Q: The target is 30S ribosomal protein S19, with this sequence: MQKFNQQLEIFSFCSPQEFKSFLVSLINVYLSGYKGLEGYAYTDKGDVKRYLKWLYKKDPEAFFVASLKNKTVGFVSGCRYWHDRIYGEIGELHEIVVDKSFQGQGIGKALHETMLSFLFKYHRIIGLWVGEKNKKAIKFYQDSGFKIVGQVGKWFRMIKEK

The starting minibinder is: MSFLRSSEFSEEEKRIVEEYAEEVVSYWEDGDFDGSAEVLIALAREVKRRGDDNLYRAALKYFEKRGMRHLPFEFIDLMAE

In silico complex, binder last:
Amino acid sequence: MQKFNQQLEIFSFCSPQEFKSFLVSLINVYLSGYKGLEGYAYTDKGDVKRYLKWLYKKDPEAFFVASLKNKTVGFVSGCRYWHDRIYGEIGELHEIVVDKSFQGQGIGKALHETMLSFLFKYHRIIGLWVGEKNKKAIKFYQDSGFKIVGQVGKWFRMIKEK
Amino acid sequence: MSFLRSSEFSEEEKRIVEEYAEEVVSYWEDGDFDGSAEVLIALAREVKRRGDDNLYRAALKYFEKRGMRHLPFEFIDLMAE
Repeated sequence: MQKFNQQLEIFSFCSPQEFKSFLVSLINVYLSGYKGLEGYAYTDKGDVKRYLKWLYKKDPEAFFVASLKNKTVGFVSGCRYWHDRIYGEIGELHEIVVDKSFQGQGIGKALHETMLSFLFKYHRIIGLWVGEKNKKAIKFYQDSGFKIVGQVGKWFRMIKEK
Repeated sequence: MSFLRSSEFSEEEKRIVEEYAEEVVSYWEDGDFDGSAEVLIALAREVKRRGDDNLYRAALKYFEKRGMRHLPFEFIDLMAE
């Protein structure tokens, strides 16, 4: 990844209380980032709030936030304790979301690389699910070395080996 | 409301899935993630016990039609254990 300006900060939360203090901004990022892809996302703020809490609870250490000058512009969430049907225990990449106004600046790539580096410390294999019509994301993951290995409904299953 | 069509699933398949799955979603909507997970585990055990691929497919369809973003994936994981 080519470097962008030095103001981008990627960090993890120090506590559940810190996560809660970011919750409104994370909801806004989620809703913004899924504009045009609402078929693959929760669209009600209450549902998004519950989903973000669930994501964080699954693995609080596998949750990273991107900030530009104290503005939350993206996040990535995953889990070290996921079970894949074929490979057993693996790392799962649950969500990468970038605020629509900040897309196209390499933020998603930075979040992706942060999560992969984290998960590959614990597992040789990472999995994810991506919407079949989200062609931009599919190409992004393929360029990163993920391969489509299955499909359930409107979702492709993709796997990357270390 | 029935999310499973009779043209695809038997009345018994619909009954079993809807009974468990409605409770999963109810706990989830109340923010009781542990309760939701316990009922989802119970559904997975029942589907495994019956060895019925159509029940498995019905559960996945129900969660998708109900609009649950993550539950199909969690259910797949539980079925693999």

A: All the structures and binding effects discussed here are computed predictions, not measurements.

Q: Suppose the binder takes the mutation M68V. What happens to binding?

A: Predicted binding drops sharply. Met68, in a binder loop, only grazes the target's Tyr42, and with valine there the binder has no reliable placement. So faint a contact doesn't explain the loss, though a short, branched side chain may suit the loop poorly.

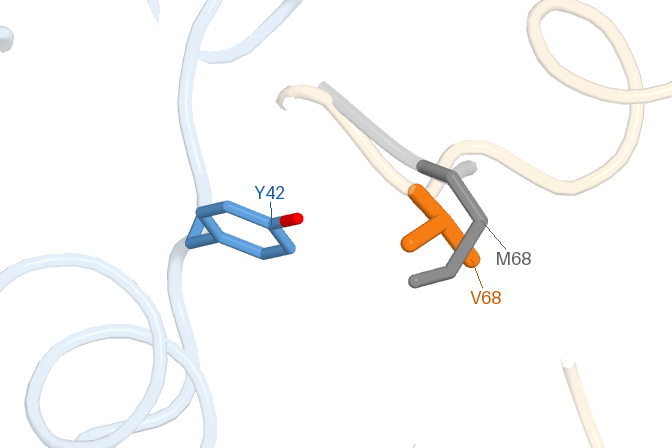
M68V is shown beside the target's Tyr42, with the old side chain gray, the new one orange and target residues blue. In every panel, a dashed line is a polar contact in that particular model; the description keeps to bonds found in a majority of the models.

Q: Say whether W28F raises binding.

A: It doesn't; it is predicted to lower it. Trp28, in the binder's first helix, rests against the target's Arg50, Tyr51 and Trp54. In this setting the smaller phenylalanine reaches only Arg50, and a new contact between the binder's Glu74 and the target's Trp54 apparently doesn't compensate.

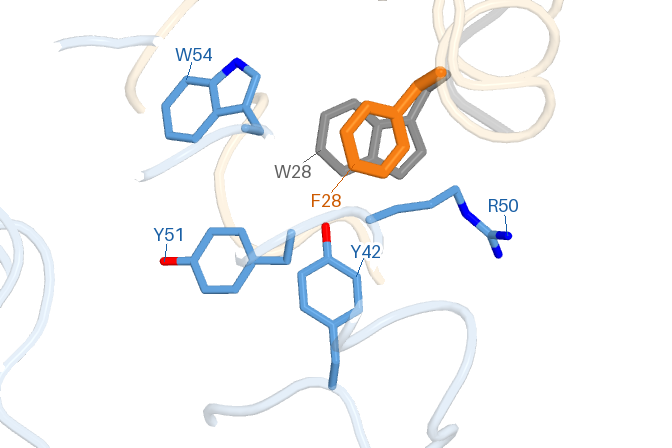
W28F is shown with the target's Tyr42, Arg50, Tyr51 and Trp54.

Q: Does R69P do anything to binding at all?

A: Yes, it weakens it in the model. Arg69, in the binder's fourth helix, hydrogen-bonds to the target's Tyr40 backbone and Tyr42, lies against Tyr42, Tyr51 and Trp155, and forms a salt bridge with Glu95. Proline, lacking both charge and a backbone NH, keeps only the packing on Tyr42. The binder's Asp34 also loses its salt bridge to the target's Lys57.

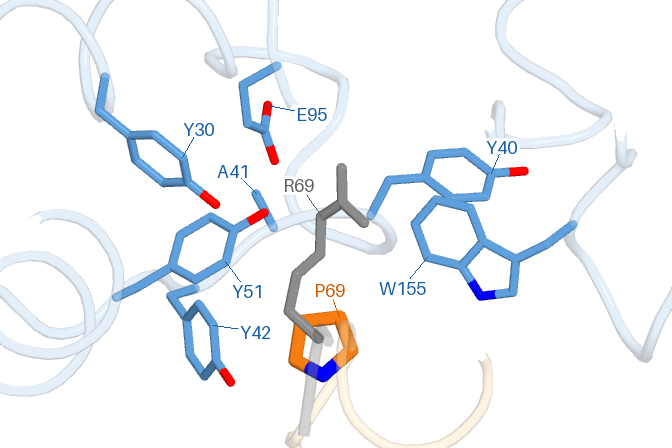
R69P is shown with target residues including Tyr40, Tyr42, Glu95 and Trp155.

Q: How does W28D/D77Y look for binding?

A: Very poor; predicted binding deteriorates badly, and the complex has no dependable arrangement. Aspartate replaces the ring that covered the target's Arg50, Tyr51 and Trp54. In the fourth helix, bulky tyrosine replaces Asp77, which touched the target's His83 and hydrogen-bonded to its backbone. Either mutation could be responsible.

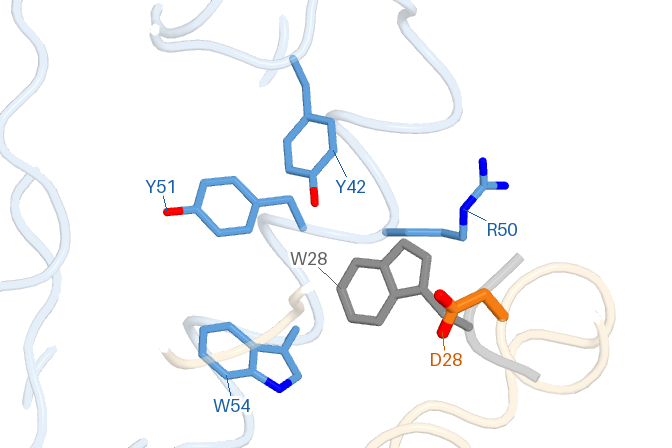
W28D is shown near the target's Arg50, Tyr51 and Trp54, with the variant laid onto the earlier design's pose.

Q: What's your verdict on E29R/R69K: a help, a hindrance or neither?

A: A help, by prediction. In the first helix, Glu29 hardly reached the target's Arg50, whereas Arg29 hydrogen-bonds to it through the backbone. Lys69 preserves the arginine's contacts, including the salt bridge to the target's Glu95, and adds hydrogen bonds to Tyr30 and Tyr34. Its compact charged tip may fit better among these tyrosines, but the credit can't be divided. Both mutations carry forward in the best design so far.

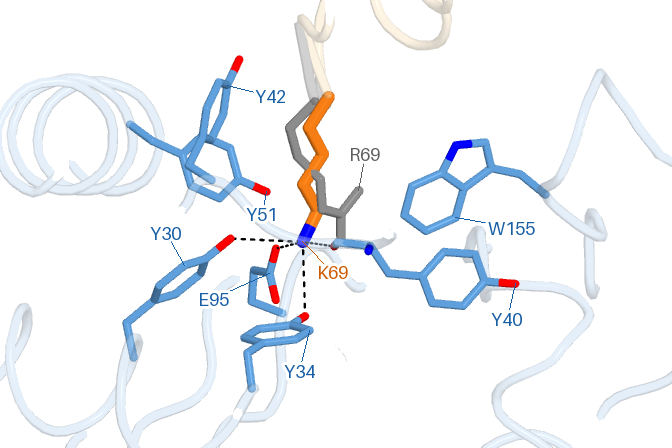
R69K is shown with target residues including Tyr30, Tyr34, Tyr42 and Glu95.

Q: If W28R goes into that design, what happens?

A: Expected binding falls steeply. Trp28 now lies against the target's Arg50 and Tyr51, and with arginine the model finds no convincing way to dock. Losing the ring and putting a positive charge beside Arg50 are both plausible causes.

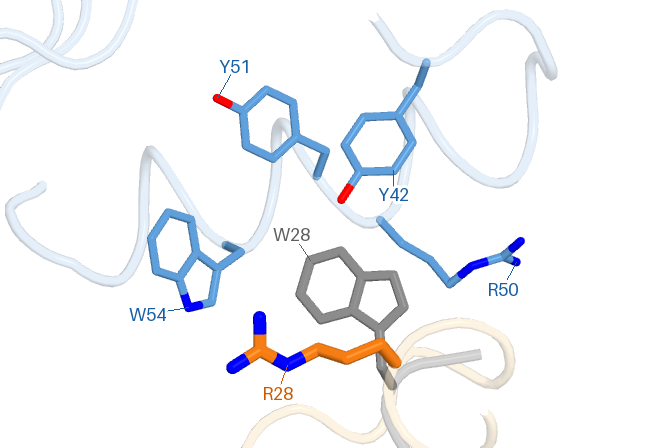
W28R is shown with the target's Tyr42, Arg50, Tyr51 and Trp54.

Q: Tell me whether R29E/F73E raises binding.

A: It doesn't; predicted binding is far lower, with no trustworthy placement. The first mutation reverts Arg29, which had a backbone hydrogen bond to the target's Arg50. The second puts a charge where Phe73, in the fourth helix, lay against the target's Trp129 and Trp155. The starting design docks with Glu29, so suspicion falls on F73E, though it isn't tried alone.

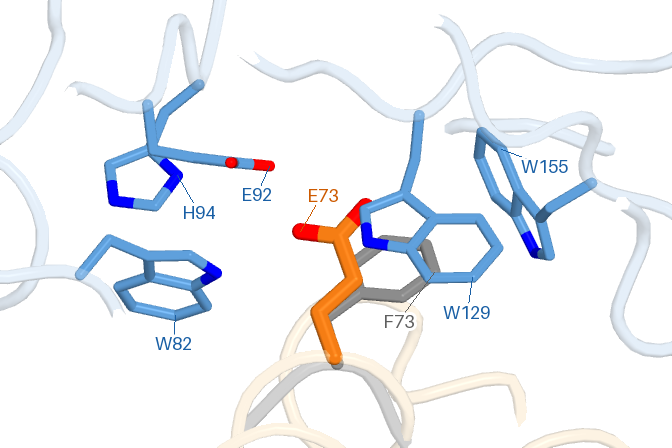
F73E is shown near the target's Trp82, Trp129 and Trp155, with the variant laid onto the earlier design's pose.

Q: With Arg29 and Lys69 in place, does W28F do anything?

A: Yes, it strengthens predicted binding and is kept. Where tryptophan touched the target's Arg50 and Tyr51, phenylalanine touches both plus Tyr42. The binder's Arg29 also settles against Arg50, and its Met68 and His70 against Tyr42. The same mutation hurt the starting design, so the better ring size appears to depend on the surrounding residues.

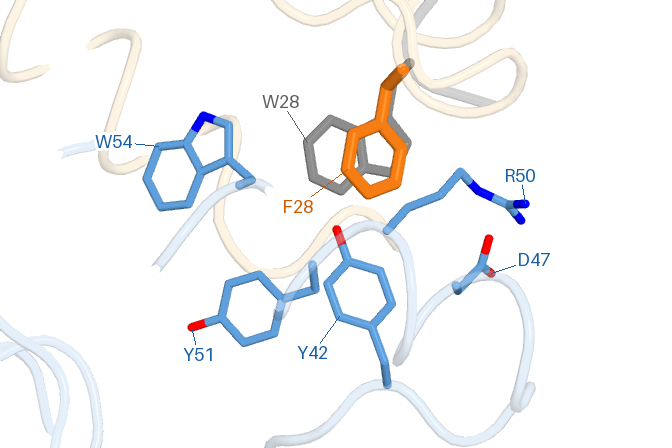
W28F is shown with target residues including Tyr42, Arg50 and Tyr51.

Q: How does P72M/D77N look?

A: Promising: modelled binding improves, and both fourth-helix mutations stay. Pro72 had no lasting contact, while methionine's flexible, nonpolar chain reaches the target's Val152 and Trp155. Asn77 keeps aspartate's packing on the target's Trp82 and its hydrogen bond to the His83 backbone, but loses another to His83. Among other shifts, the binder's Glu64 gains contacts with the target's Gly153 and Lys154. The added nonpolar packing may help, but neither mutation is isolated.

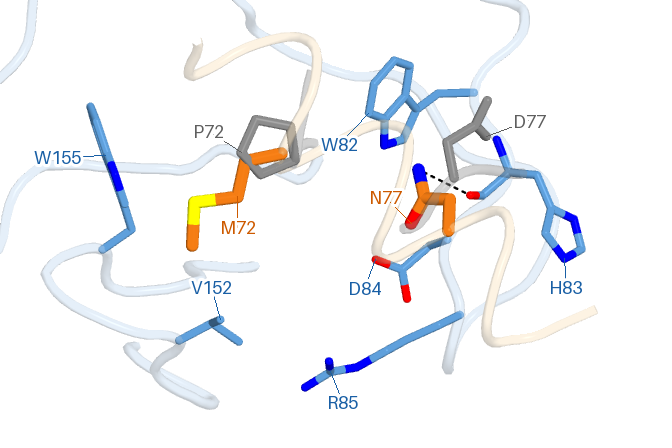
D77N and P72M are shown with target residues including Trp82, His83, Val152 and Trp155.

Q: Is M68F a help, a hindrance or neither?

A: Neither, really, in the prediction. Like methionine, Phe68 leans on the target's Tyr42, and it also reaches Asp47. But the binder's Phe28 loses touch with Tyr42, so the changes may cancel. Met68 remains.

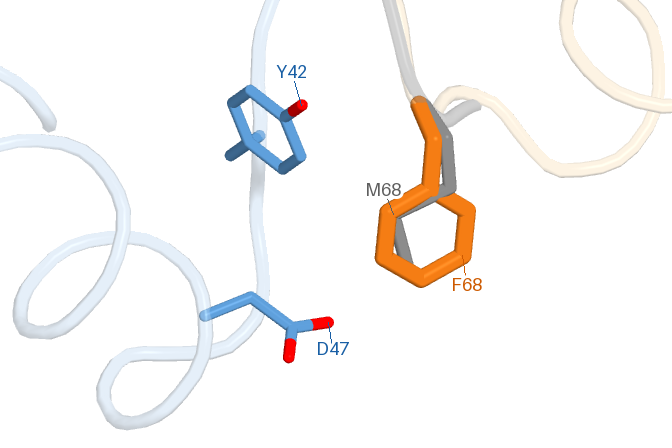
M68F is shown with the target's Tyr42 and Asp47.

Q: What happens to binding with F33L?

A: It is predicted to increase, making this the best design so far. Phe33, in the binder's second helix, covered the target's Arg50, Lys53 and Trp54. Leucine covers Lys53, Trp54 and Lys57, perhaps fitting better between the ring and the lysines' hydrocarbon stems. Nearby, the binder's Phe28 gains a backbone hydrogen bond to Arg50 while leaving Tyr42, and its Arg29 shifts from the target's Arg50 to Asp47.

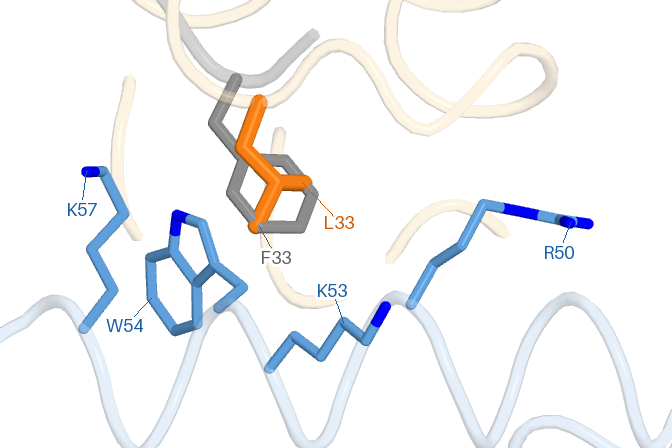
F33L is shown with the target's Arg50, Lys53, Trp54 and Lys57.

Q: Say whether L33A/H70I raises binding.

A: It doesn't; it lowers predicted binding greatly. Alanine gives up leucine's packing and only brushes the target's Lys57. In the fourth helix, Ile70 keeps histidine's contacts with the target's Tyr51 and Trp54 and the backbone hydrogen bond to Tyr42, but can't make the side-chain bond to Tyr42. Either loss could matter, and neither mutation is kept.

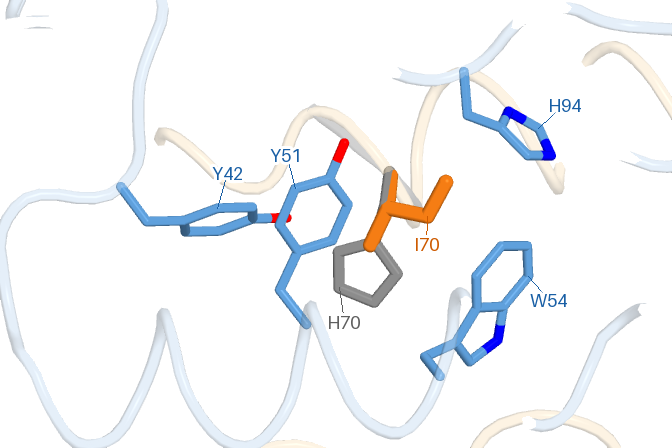
H70I is shown with the target's Tyr42, Tyr51, Trp54 and His94.

Q: Does D34F/M72L do anything at all?

A: Not really, it's computed to be neutral, and isn't adopted. In the second helix, Phe34 forfeits aspartate's salt bridge to the target's Lys57 and finds no stable partner. Leu72 holds the target's Val152 but not Trp155, while the binder's Lys69 gains a hydrogen bond to the target's Tyr34. Neither lost contact seems essential here.

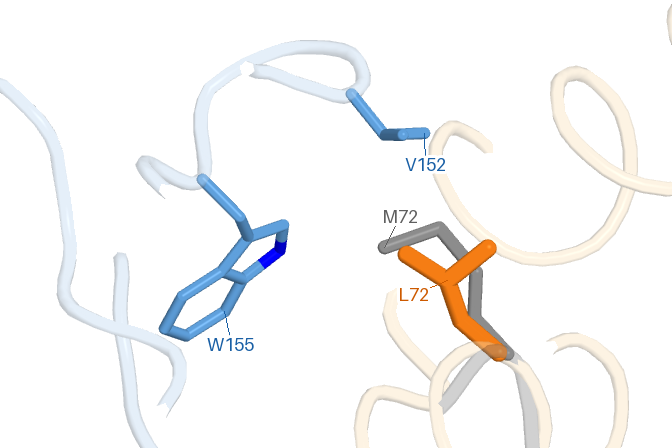
M72L is shown with the target's Val152 and Trp155.

Q: How does G31N look?

A: Unremarkable, with predicted binding about unchanged. Gly31, in the loop after the binder's first helix, scarcely meets the target's Arg50. Asparagine rests against it, but that contact evidently adds little, and glycine stays.

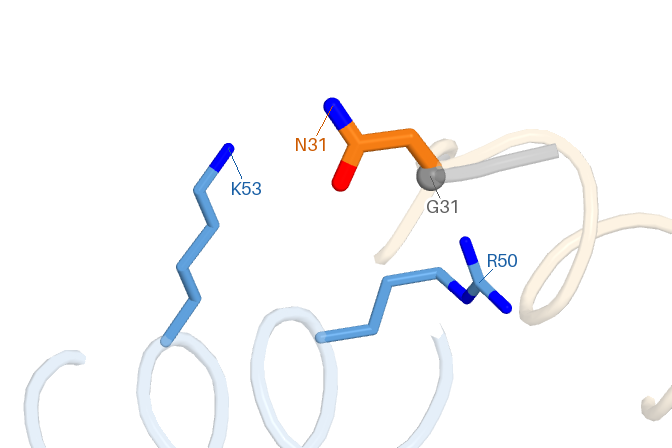
G31N is shown with the target's Arg50 and Lys53.

Q: Could you give me your verdict on R29F/F73L?

A: A hindrance, the model says. Phe29 can't keep arginine's salt bridge to the target's Asp47, and only skims Asp47 and Arg50. Leu73 keeps the target's Trp129 but trades Trp155 for Trp82. The binder's Lys69 also loses its hold on Tyr40 and Tyr42. New hydrogen bonds to the target's Trp54 and His83 apparently don't offset this, and the blame can't be assigned to one mutation.

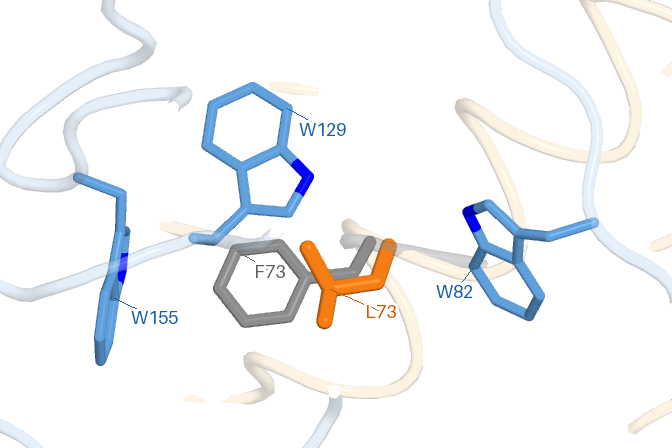
F73L is shown with the target's Trp82, Trp129 and Trp155.

Q: Suppose F28K is introduced. What happens?

A: Predicted binding decreases a great deal. Phe28 lies against the target's Arg50 and Tyr51, with a backbone hydrogen bond to Arg50, whereas lysine makes only glancing contact with Arg50. The binder's Arg29 also loses its salt bridge to Asp47. Together with the earlier designs, this suggests position 28 needs an uncharged ring.

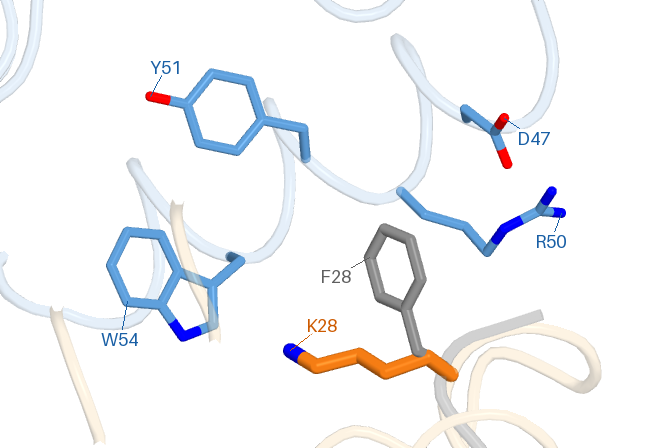
F28K is shown with the target's Asp47, Arg50, Tyr51 and Trp54.

Q: Tell me whether E64D raises binding.

A: It doesn't; modelled binding is flat. Glu64, in the binder's third helix, touches the target's Gly153 and hydrogen-bonds to the Lys154 backbone. The shorter aspartate bonds to Trp155 instead, seemingly an even trade. Glu64 stays.

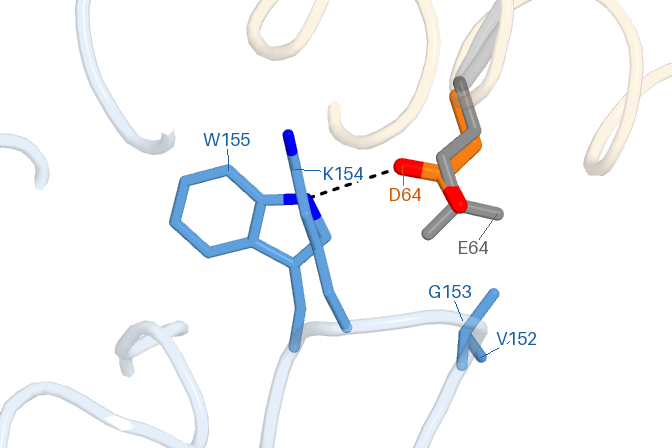
E64D is shown with the target's Val152, Gly153, Lys154 and Trp155.

Q: Does E64D/E74H do anything?

A: Not really, it's predicted to be neutral. This time Asp64 only grazes the target's Gly153, Lys154 and Trp155. In the fourth helix, His74 keeps glutamate's packing on the target's Trp54 and Trp82 but drops the salt bridge to Lys58. These polar links appear dispensable, and neither mutation carries forward.

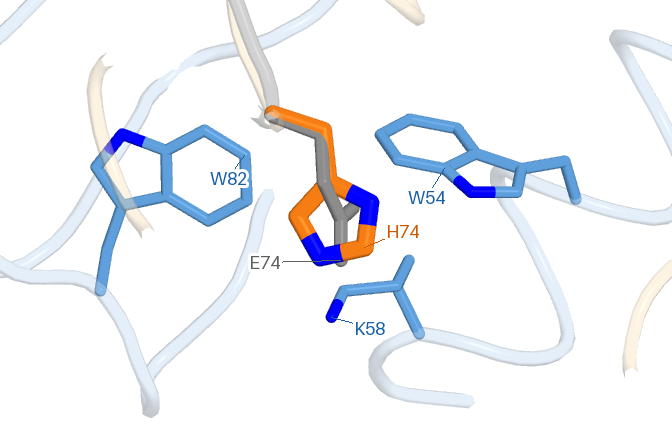
E74H is shown with the target's Trp54, Lys58 and Trp82.

Q: Which design is best overall?

A: The one carrying W28F/E29R/F33L/R69K/P72M/D77N. It is predicted to bind far better than the start, with a confidently modelled interface.

Its sequence is: MSFLRSSEFSEEEKRIVEEYAEEVVSYFRDGDLDGSAEVLIALAREVKRRGDDNLYRAALKYFEKRGMKHLMFEFINLMAE

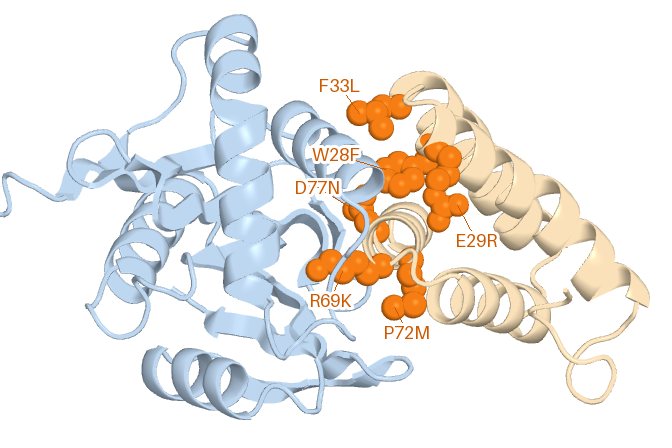
The whole final complex is shown with the target pale blue, the binder pale orange and side chains that differ from the start as orange spheres.

Q: What does this target want from a binder?

A: The predictions favor nonpolar cover for its aromatic surface, secured by a few polar contacts. Against the target's helix, that means an aromatic ring at binder position 28, on Arg50 and Tyr51, and leucine at 33, on Lys53, Trp54 and Lys57. Phenylalanine is preferred at 28 once Arg29 and Lys69 are present, and Arg29 ends up paired with the target's Asp47.

In the binder's fourth helix, they favor lysine at 69, reaching Glu95 among the target's tyrosines, and histidine at 70, bonding to Tyr42. Met72 and Phe73 cover the target's Val152, Trp129 and Trp155, while Asn77 bonds to the His83 backbone. The evidence for positions 29, 70, 72, 73 and 77 comes from paired mutations, so it is less certain.

The predictions disfavor charge at 28, valine at 68 and proline at 69, and probably charge at 73 or a tiny side chain at 33. Binder positions 31, 34, 64 and 74 tolerate the substitutions tried, with no predicted gain.